Q: A tryptophan sits among methionines and a phenylalanine in a loop of the target, a DUF1259 domain-containing protein from Actinomycetota. How does a minibinder meet this site?

The target is: MATQHTRDVELPYPYPVVLDAIARSAPTAGITVNTVDPARGMVFGVRSMSMFSWGENVTMQLGQTAPTAPTQLRITSALAFGLVDWGRNRKNVDAVLAALTAFLDQHAAAARLA

The starting binder is: QKIKIDENMSAEELAEIGTKLFPEMQKTMKKAKKNKGSKDAAELEREILELFKILQIIRRLYNKQVLKAFLNQ

The predicted pose of the binder on its target:
Amino acid sequence: MATQHTRDVELPYPYPVVLDAIARSAPTAGITVNTVDPARGMVFGVRSMSMFSWGENVTMQLGQTAPTAPTQLRITSALAFGLVDWGRNRKNVDAVLAALTAFLDQHAAAARLA
Amino acid sequence: QKIKIDENMSAEELAEIGTKLFPEMQKTMKKAKKNKGSKDAAELEREILELFKILQIIRRLYNKQVLKAFLNQ
């Protein structure tokens, strides 16, 4: 992709906790979750087009090496059309991570892994 | 000129059309703003809405193609 930003993070929560938190927190970052494949850990989200912006596709890939291991999360934000993102993709990823981590801190503290 | 759009077009084909039409819409929006209050502005506004509708279809089909590719990796 000519215009995208990818980030890999490790979250100290079990896989199903993170997956649920993504679905519940993404709207706070302005992302509509379009499709979820929970078995494969794949989430497809969209920031919608307006008259001023194409919008972006935000995809997430979750992984776990063991049931009690931290969740591996790869987030990619990519422009749907267009040649220059001017930092929009990084801003989208930052917003998604901020919303997700805030949700986890507030609502999933009991599930936090050591 | 008539633009043919169908659900089997690739993400690349759809992006190529969108890359041509979206700047055209924005250029027309700028022109309509400069001609605000004139009868020409009303025609430009109709053109903007038509382009936006076409672009919404392109965006929706693009999402389907990108989703398909994402799920197949």
């Amino acid at each position: 992709m000519a215009t995208q930003h990818t980030r890999d993070v490790e979250l100290p929560y079990p896989y199903p906790v993170v997956l649920d938190a993504i679905a519940r927190s993404a709207p706070t970052a302005g992302i509509t979750v379009n499709t979820v494949d929970p078995a494969r850990g794949m989430v497809f989200g969209v920031r919608s087009m307006s008259m001023f912006s194409w919008g972006e596709n935000v995809t997430m890939q979750l992984g776990q090496t063991a049931p009690t291991a931290p969740t591996q999360l790869r987030i990619t934000s990519a422009l749907a059309f267009g040649l220059v993102d001017w930092g929009r993709n990084r801003k989208n990823v930052d917003a998604v991570l901020a919303a997700l981590t805030a949700f986890l801190d507030q609502h999933a503290a009991a599930a936090r892994l050591a | 000129q008539k633009i043919k759009i169908d659900e089997n077009m690739s993400a690349e084909e759809l992006a190529e059309i969108g890359t041509k039409l979206f700047p055209e819409m924005q250029k027309t929006m700028k022109k309509a703003k400069k001609n605000k209050g004139s009868k020409d502005a009303a025609e430009l506004e109709r053109e903007i809405l038509e382009l936006f509708k076409i672009l919404q279809i392109i965006r929706r089909l693009y999402n389907k193609q990108v989703l398909k590719a994402f799920l197949n990796q």

A: Two binder helices meet that loop, Met49 to Trp54, and the second also reaches the target's Phe81 and the strands around its Phe44. All structures and binding effects here are predictions, and they may be mistaken.

Q: The binder's Ile58 rests on the target's Phe81. What does Ile58Trp do?

A: The mutant ranks worse. Tryptophan adds the target's Ala80, but binder Phe22 and Met25 lose contacts with the target loop, suggesting that its bulk disturbs the fit.

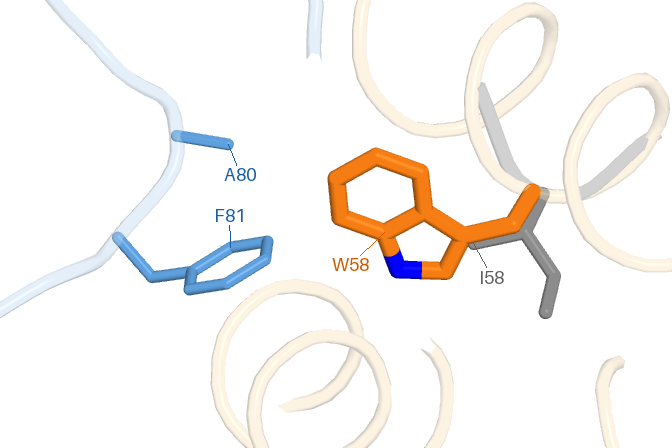
Ile58Trp beside target Ala80 and Phe81, with the old side chain gray, the new one orange and target residues blue. Each close-up shows one of several predicted models, with close polar atoms joined by dashes; the text follows the consensus of the predictions, so the two can differ.

Q: Binder Phe52 covers target Met49, Ser50 and Met51, while Leu71 touches target Met42 and bonds through its backbone to Arg40. What about Phe52Leu/Leu71Phe?

A: The modelled interaction gets weaker. Phe71 adds target Thr35, Asp37 and Phe44, but Leu52 only grazes Met49. Losing the broad ring probably outweighs those gains.

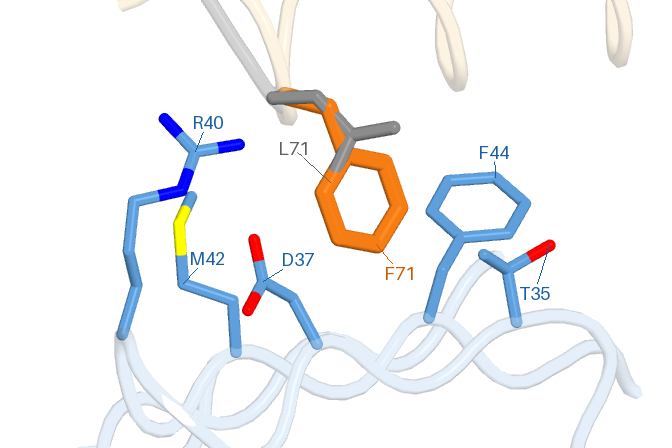
Leu71Phe with target Thr35, Asp37, Arg40, Met42 and Phe44.

Q: Phe22Trp/Leu55His/Leu67Ala/Gln73Phe changes two residues on the target loop, one on its Thr35 and Phe44, and one at its Arg40 and Met42. How does it fare?

A: It ranks far worse, with no reliable placement on the target. No single swap can be blamed.

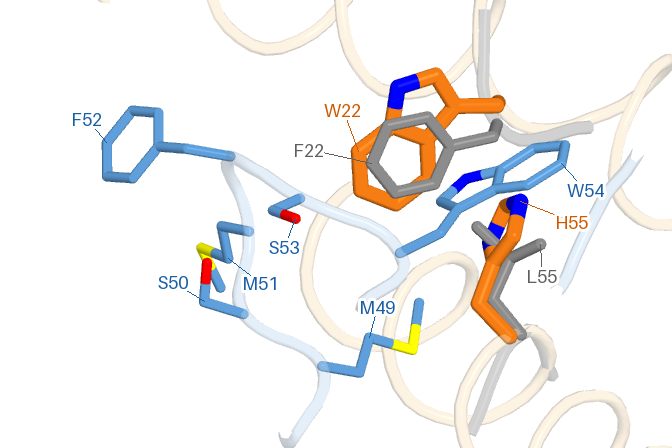
Phe22Trp and Leu55His beside the target loop from Met49 to Trp54.

Q: Binder Arg59 hydrogen-bonds to target Asn57 and the backbone of Arg47, Trp54 and Glu56. Met29 touches target Met51 and Phe52, Ile58 touches Phe81, and Asn63 makes little contact. What of Met29Leu/Ile58Leu/Arg59Lys/Asn63Gln?

A: This is predicted to weaken binding. Gln63 bonds to target Asn57, but Lys59 keeps only the Arg47 and Trp54 bonds, and Leu29 leaves Met51. Either loss might contribute.

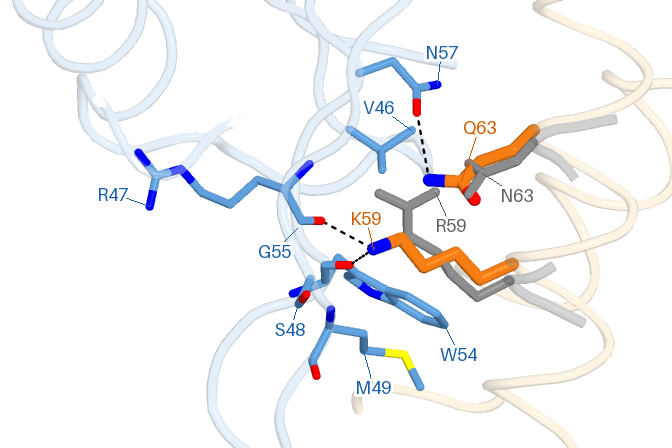
Arg59Lys and Asn63Gln near target Val46, Arg47, Trp54 and Asn57.

Q: Ala15 touches target Phe81, Gln56 touches Met49, and Phe70 lies across Met42, Val43, Phe44 and Thr59. With Arg59 changed too, how does Ala15Tyr/Gln56Val/Arg59Met/Phe70Trp do?

A: It ranks worse. Tyr15 bonds to the target's Gly82 backbone and Trp70 adds its Met60, but Val56 hardly reaches Met49. Methionine also forfeits the arginine's hydrogen bonds, which added packing may not repay.

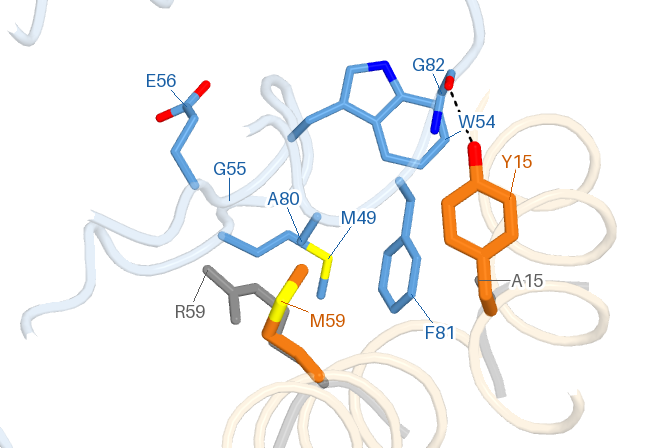
Arg59Met and Ala15Tyr near target Met49, Gly55, Ala80, Phe81 and Gly82.

Q: Leu55Val/Phe70Leu shrinks the side chains on the target's Met49 and on its strands. What follows?

A: The modelled interaction gets weaker. Val55 keeps target Met49 and adds Trp54, but Leu70 retains only Phe44. A flat ring probably covers the strands better.

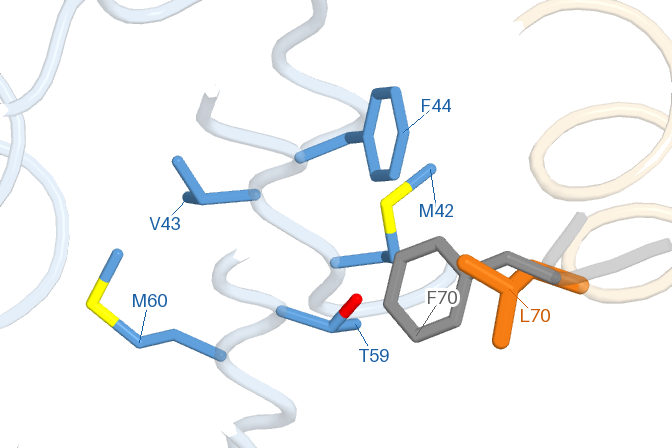
Phe70Leu over target Met42, Val43, Phe44, Thr59 and Met60.

Q: What does Arg59Asn do alone, given the arginine's hydrogen bonds and its packing on target Met49 and Ala80?

A: It is predicted to strengthen binding and becomes the best design so far. Asn59 keeps the bond to the target's Trp54 backbone and packs against Trp54 and Met49, while binder Ile58 shifts from Phe81 to Trp54. A short polar side chain may let the helix settle against the tryptophan.

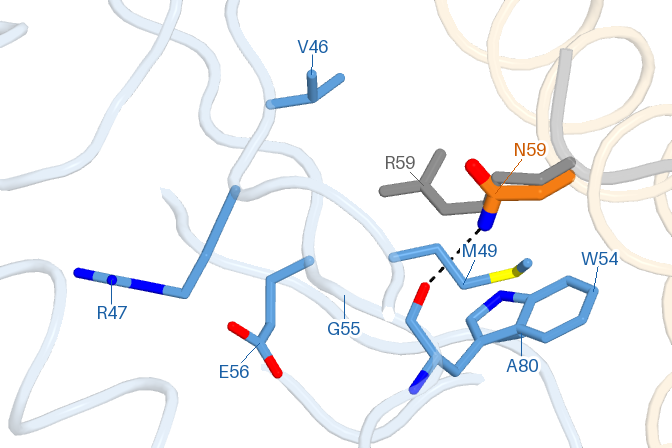
Arg59Asn near target Arg47, Met49, Trp54, Glu56 and Ala80.

Q: With Asn59 in place, Met25 touches target Met51 and the Gln73 backbone bonds to target Arg40. How does Met25Phe/Gln73Ala compare?

A: It ranks worse. Ala73 barely reaches Arg40. Phe25 keeps target Met51, but binder Gln26 and Ile48 lose it, perhaps crowded out by the ring.

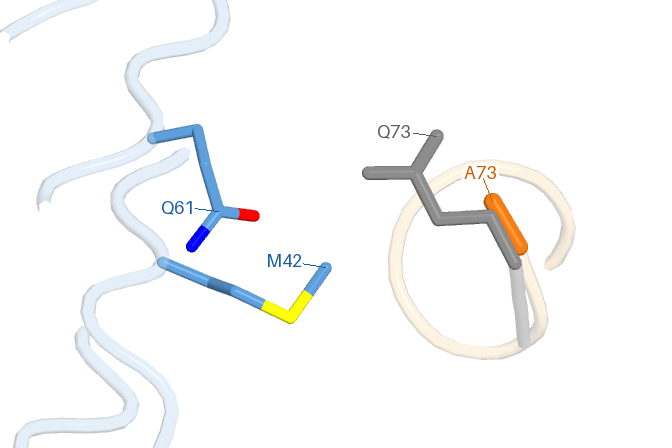
Gln73Ala near target Met42 and Gln61.

Q: And Phe70Pro, replacing the ring on target Met42, Phe44 and Thr59?

A: The modelled interaction gets much weaker, and no trustworthy complex emerges. Proline removes the ring and probably disrupts the helix too.

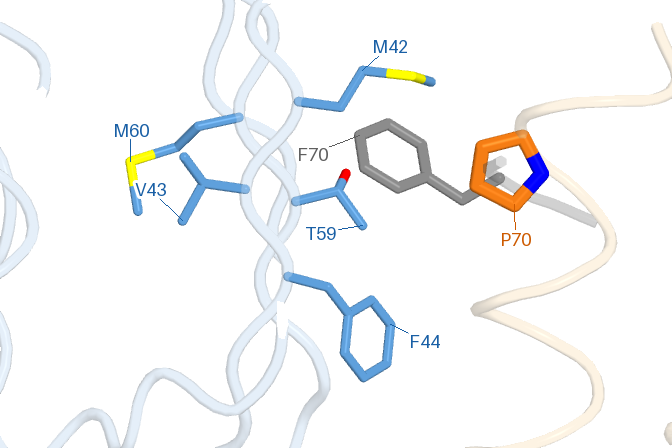
Phe70Pro, laid onto the earlier design's pose, with target Met42, Phe44 and Thr59.

Q: What happens with Phe52Ser, at the binder's ring over target Met49, Ser50 and Met51?

A: It is predicted to weaken binding greatly. Serine makes no lasting contact, and binder Gln26 and Ile48 lose target Met51. The ring seems to support the surrounding interface.

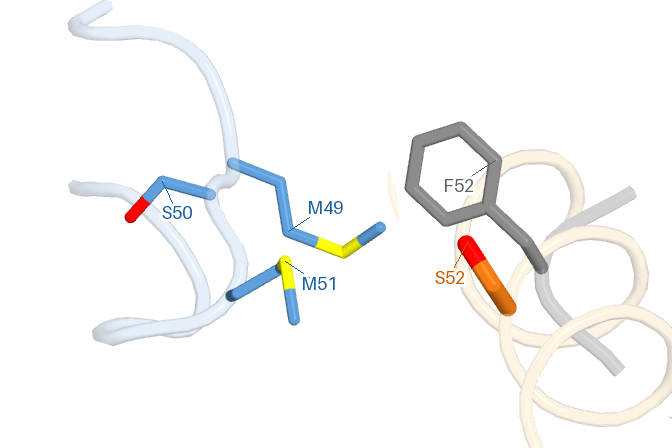
The binder's Phe52Ser beside target Met49, Ser50 and Met51.

Q: Gln26 hydrogen-bonds to the target's Met51 backbone. How does Gln26Met rank?

A: Worse. Methionine cannot replace that bond and only brushes Met51. Other contacts rearrange, so the glutamine may help position the target loop.

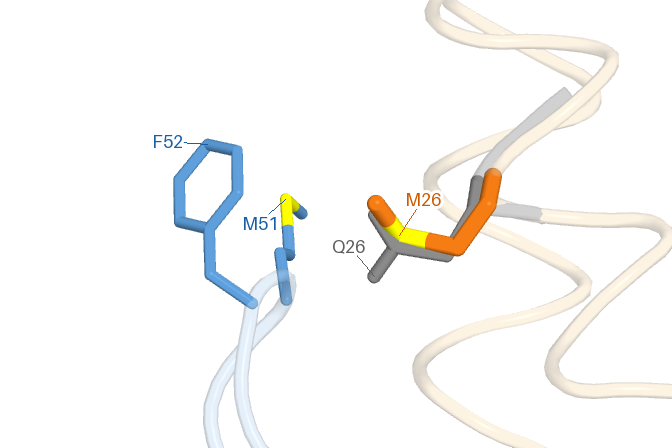
Gln26Met beside target Met51 and Phe52.

Q: Binder Glu12 has no steady contact, Phe52 covers target Met49 to Met51, and Val66 and Leu67 both touch target Phe44. What about Glu12Gln/Phe52Met/Val66Leu/Leu67Phe?

A: The mutant ranks far worse, and its position on the target is uncertain. Ring loss at binder position 52 is a plausible cause, though it is not isolated here.

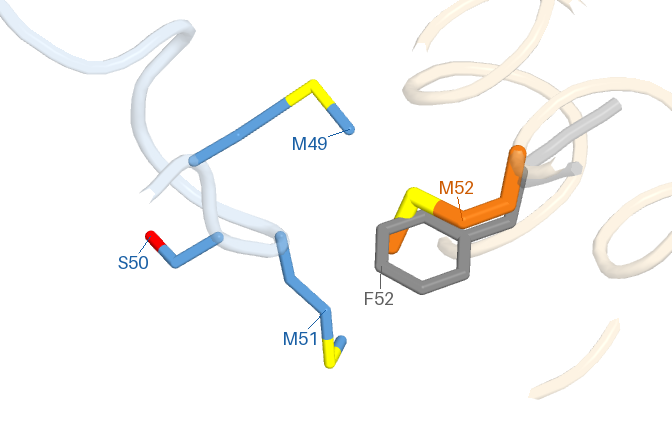
The binder's Phe52Met near target Met49, Ser50 and Met51.

Q: Thr19 skims target Phe81 and Gly82, and Leu67 touches target Thr35 and Phe44. What does Thr19Ala/Leu67Met bring?

A: The modelled interaction gets stronger, making this the best design so far. Ala19 packs against target Phe81, Met67 keeps only Phe44, and binder Tyr62 gains Trp54 as Leu55 loses it. Alanine may suit both the helix and the nonpolar ring, but the two swaps cannot be separated.

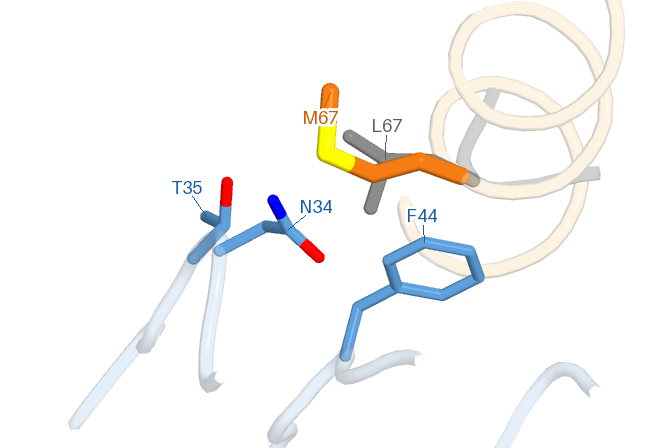
Leu67Met near target Asn34, Thr35 and Phe44.

Q: On that design, Gln1 has no steady contact, Phe52 covers target Met49 to Met51, Ile58 touches Trp54 and Val66 touches Phe44. How does Gln1Ser/Phe52Tyr/Ile58Thr/Val66Thr fare?

A: It ranks better, and all four swaps join the best design so far. Tyr52 and Thr58 keep their predecessors' contacts, and binder Leu55 regains target Trp54. Thr66 keeps Phe44 and adds a hydrogen bond to target Asn57. That hydroxyl may help, though the credit could lie elsewhere.

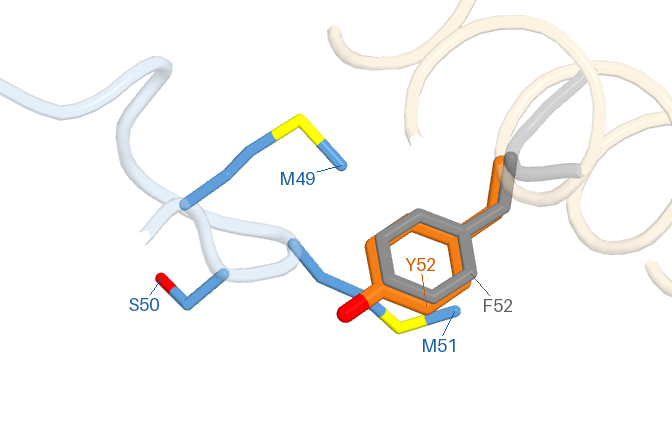
The binder's Phe52Tyr against target Met49, Ser50 and Met51.

Q: Phe22 now touches target Phe52, Ser53, Trp54 and Phe81, and Leu55 touches Met49 and Trp54. Phe70 covers the strands, and Leu71 meets target Thr35 and Arg40. What of Phe22Asn/Leu55Glu/Phe70Leu/Leu71Ile?

A: It is predicted to weaken binding sharply, leaving no dependable bound arrangement. Two rings vanish and a charge enters a greasy patch, any of which could matter.

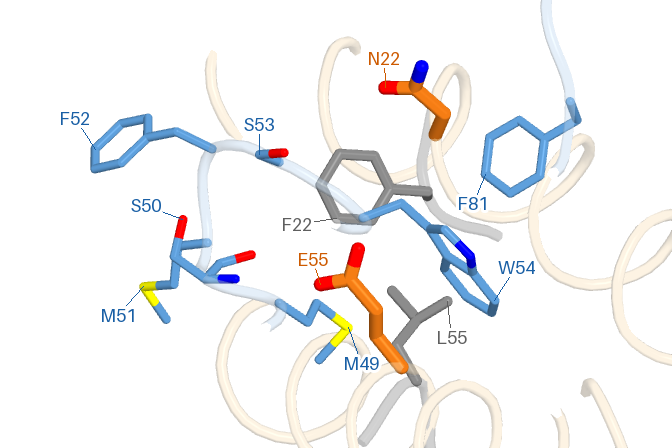
Phe22Asn and Leu55Glu, laid onto the earlier design's pose, near target Met49, Phe52, Trp54 and Phe81.

Q: And Leu55Gln alone, between target Met49 and Trp54?

A: It ranks far worse. Glutamine still touches both, while binder Ala19 loses target Phe81. The contacts hardly explain so large a drop, but burying an unpaired polar amide is likely costly.

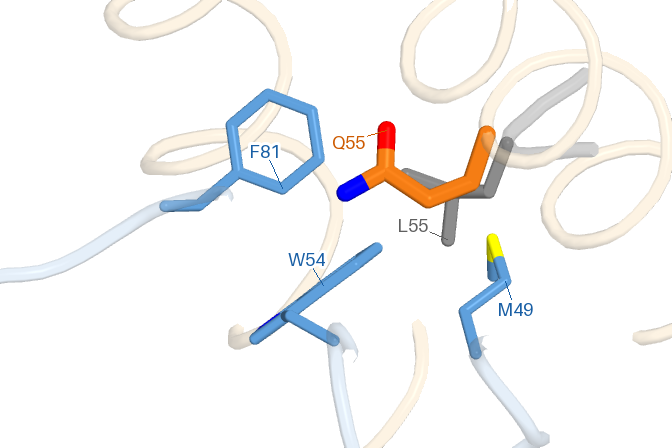
Leu55Gln with target Met49, Trp54 and Phe81.

Q: Met29Gln/Tyr52Trp/Thr66His/Gln73Tyr alters contacts with the target's Met51 and Phe52, its Met49 to Met51, its Phe44 and Asn57, and its Arg40, respectively. What results?

A: The modelled interaction gets weaker. Trp52 and His66 preserve the old contacts, but Gln29 scarcely touches the target loop and Tyr73 loses the Arg40 bond. Those losses may be responsible.

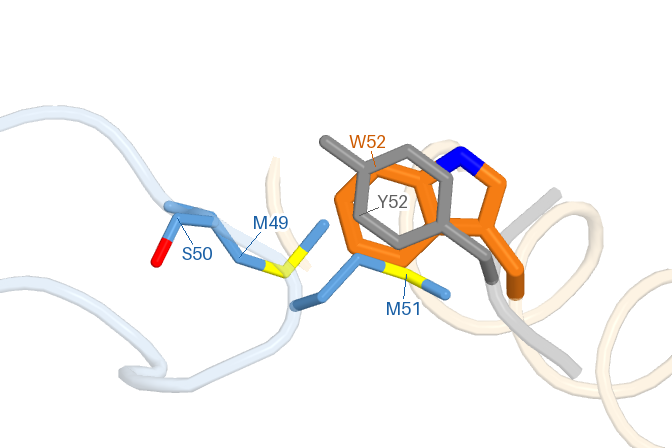
The binder's Tyr52Trp beside target Met49, Ser50 and Met51.

Q: Gln56 touches target Met49, Thr58 touches Trp54, Leu71 touches Thr35, and the backbones of Leu71 and Gln73 bond to Arg40. How does Gln56Leu/Thr58Leu/Leu71Tyr/Gln73Tyr do?

A: It ranks worse. Both leucines keep the old partners, and Tyr71 adds hydrogen bonds to target Thr35, Met42 and Phe44. However, Tyr73 disengages and binder Tyr52 loses target Ser50. The contacts leave the cause unclear.

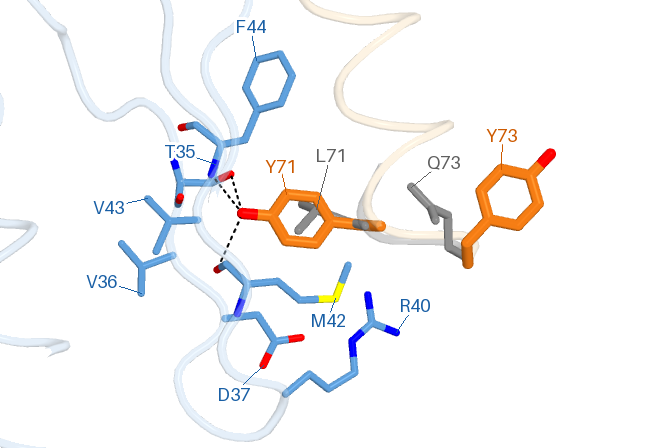
Leu71Tyr and Gln73Tyr near target Thr35, Asp37, Arg40, Met42 and Phe44.

Q: Asn59 sits against target Met49 and Trp54, and Phe70 against the strands. What about Asn59Trp/Phe70Glu?

A: Binding is predicted to weaken greatly, with no credible placement. Tryptophan may crowd the loop, and glutamate puts a charge on a largely nonpolar surface.

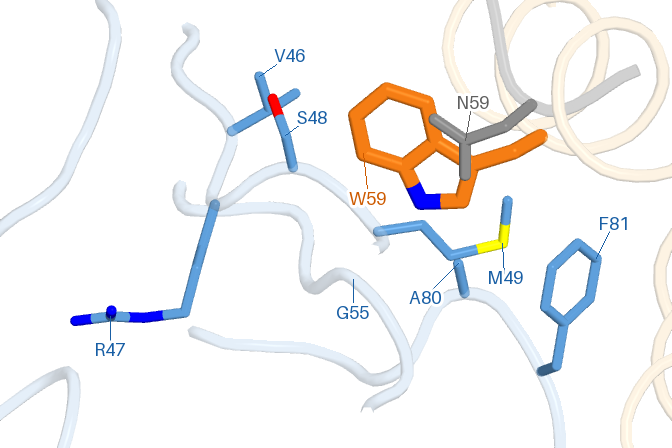
Asn59Trp near target Val46, Arg47, Met49, Ala80 and Phe81.

Q: Which design is best overall?

A: It carries Gln1Ser/Thr19Ala/Phe52Tyr/Ile58Thr/Arg59Asn/Val66Thr/Leu67Met, ranks far better than the start and has a confidently predicted interface.

Its sequence is: SKIKIDENMSAEELAEIGAKLFPEMQKTMKKAKKNKGSKDAAELEREILELYKILQITNRLYNKQTMKAFLNQ

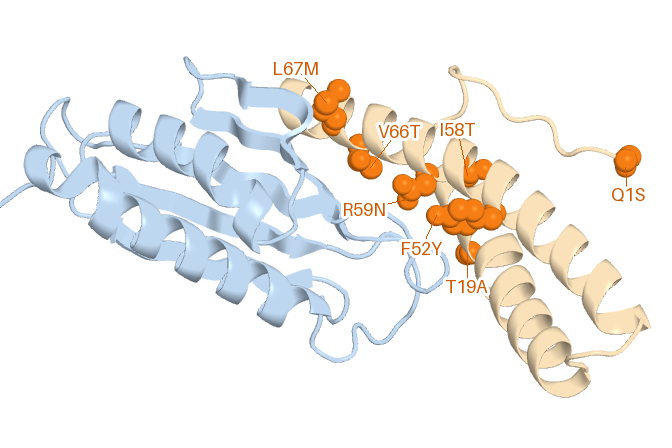
The final complex, with the target pale blue, the binder pale orange and side chains that differ from the start as orange spheres.

Q: What does this target want from a binder?

A: Against the target loop, the predictions favor phenylalanine or tyrosine at binder position 52, nonpolar leucine at 55, and backbone-bonding glutamine at 26 and asparagine at 59. Phe22, Met25 and Met29 complete that packing. On the target's strands they favor a phenylalanine ring at binder position 70. Ala19, Thr58, Thr66 and Met67 fit well, though each arrives with other swaps.

The predictions disfavor losing the ring at 52 or 70, a polar side chain at 55, proline at 70 and a bulky ring at 58. Extra contacts from larger side chains often come with losses elsewhere, so they favor side chains that fit without disturbing their neighbors.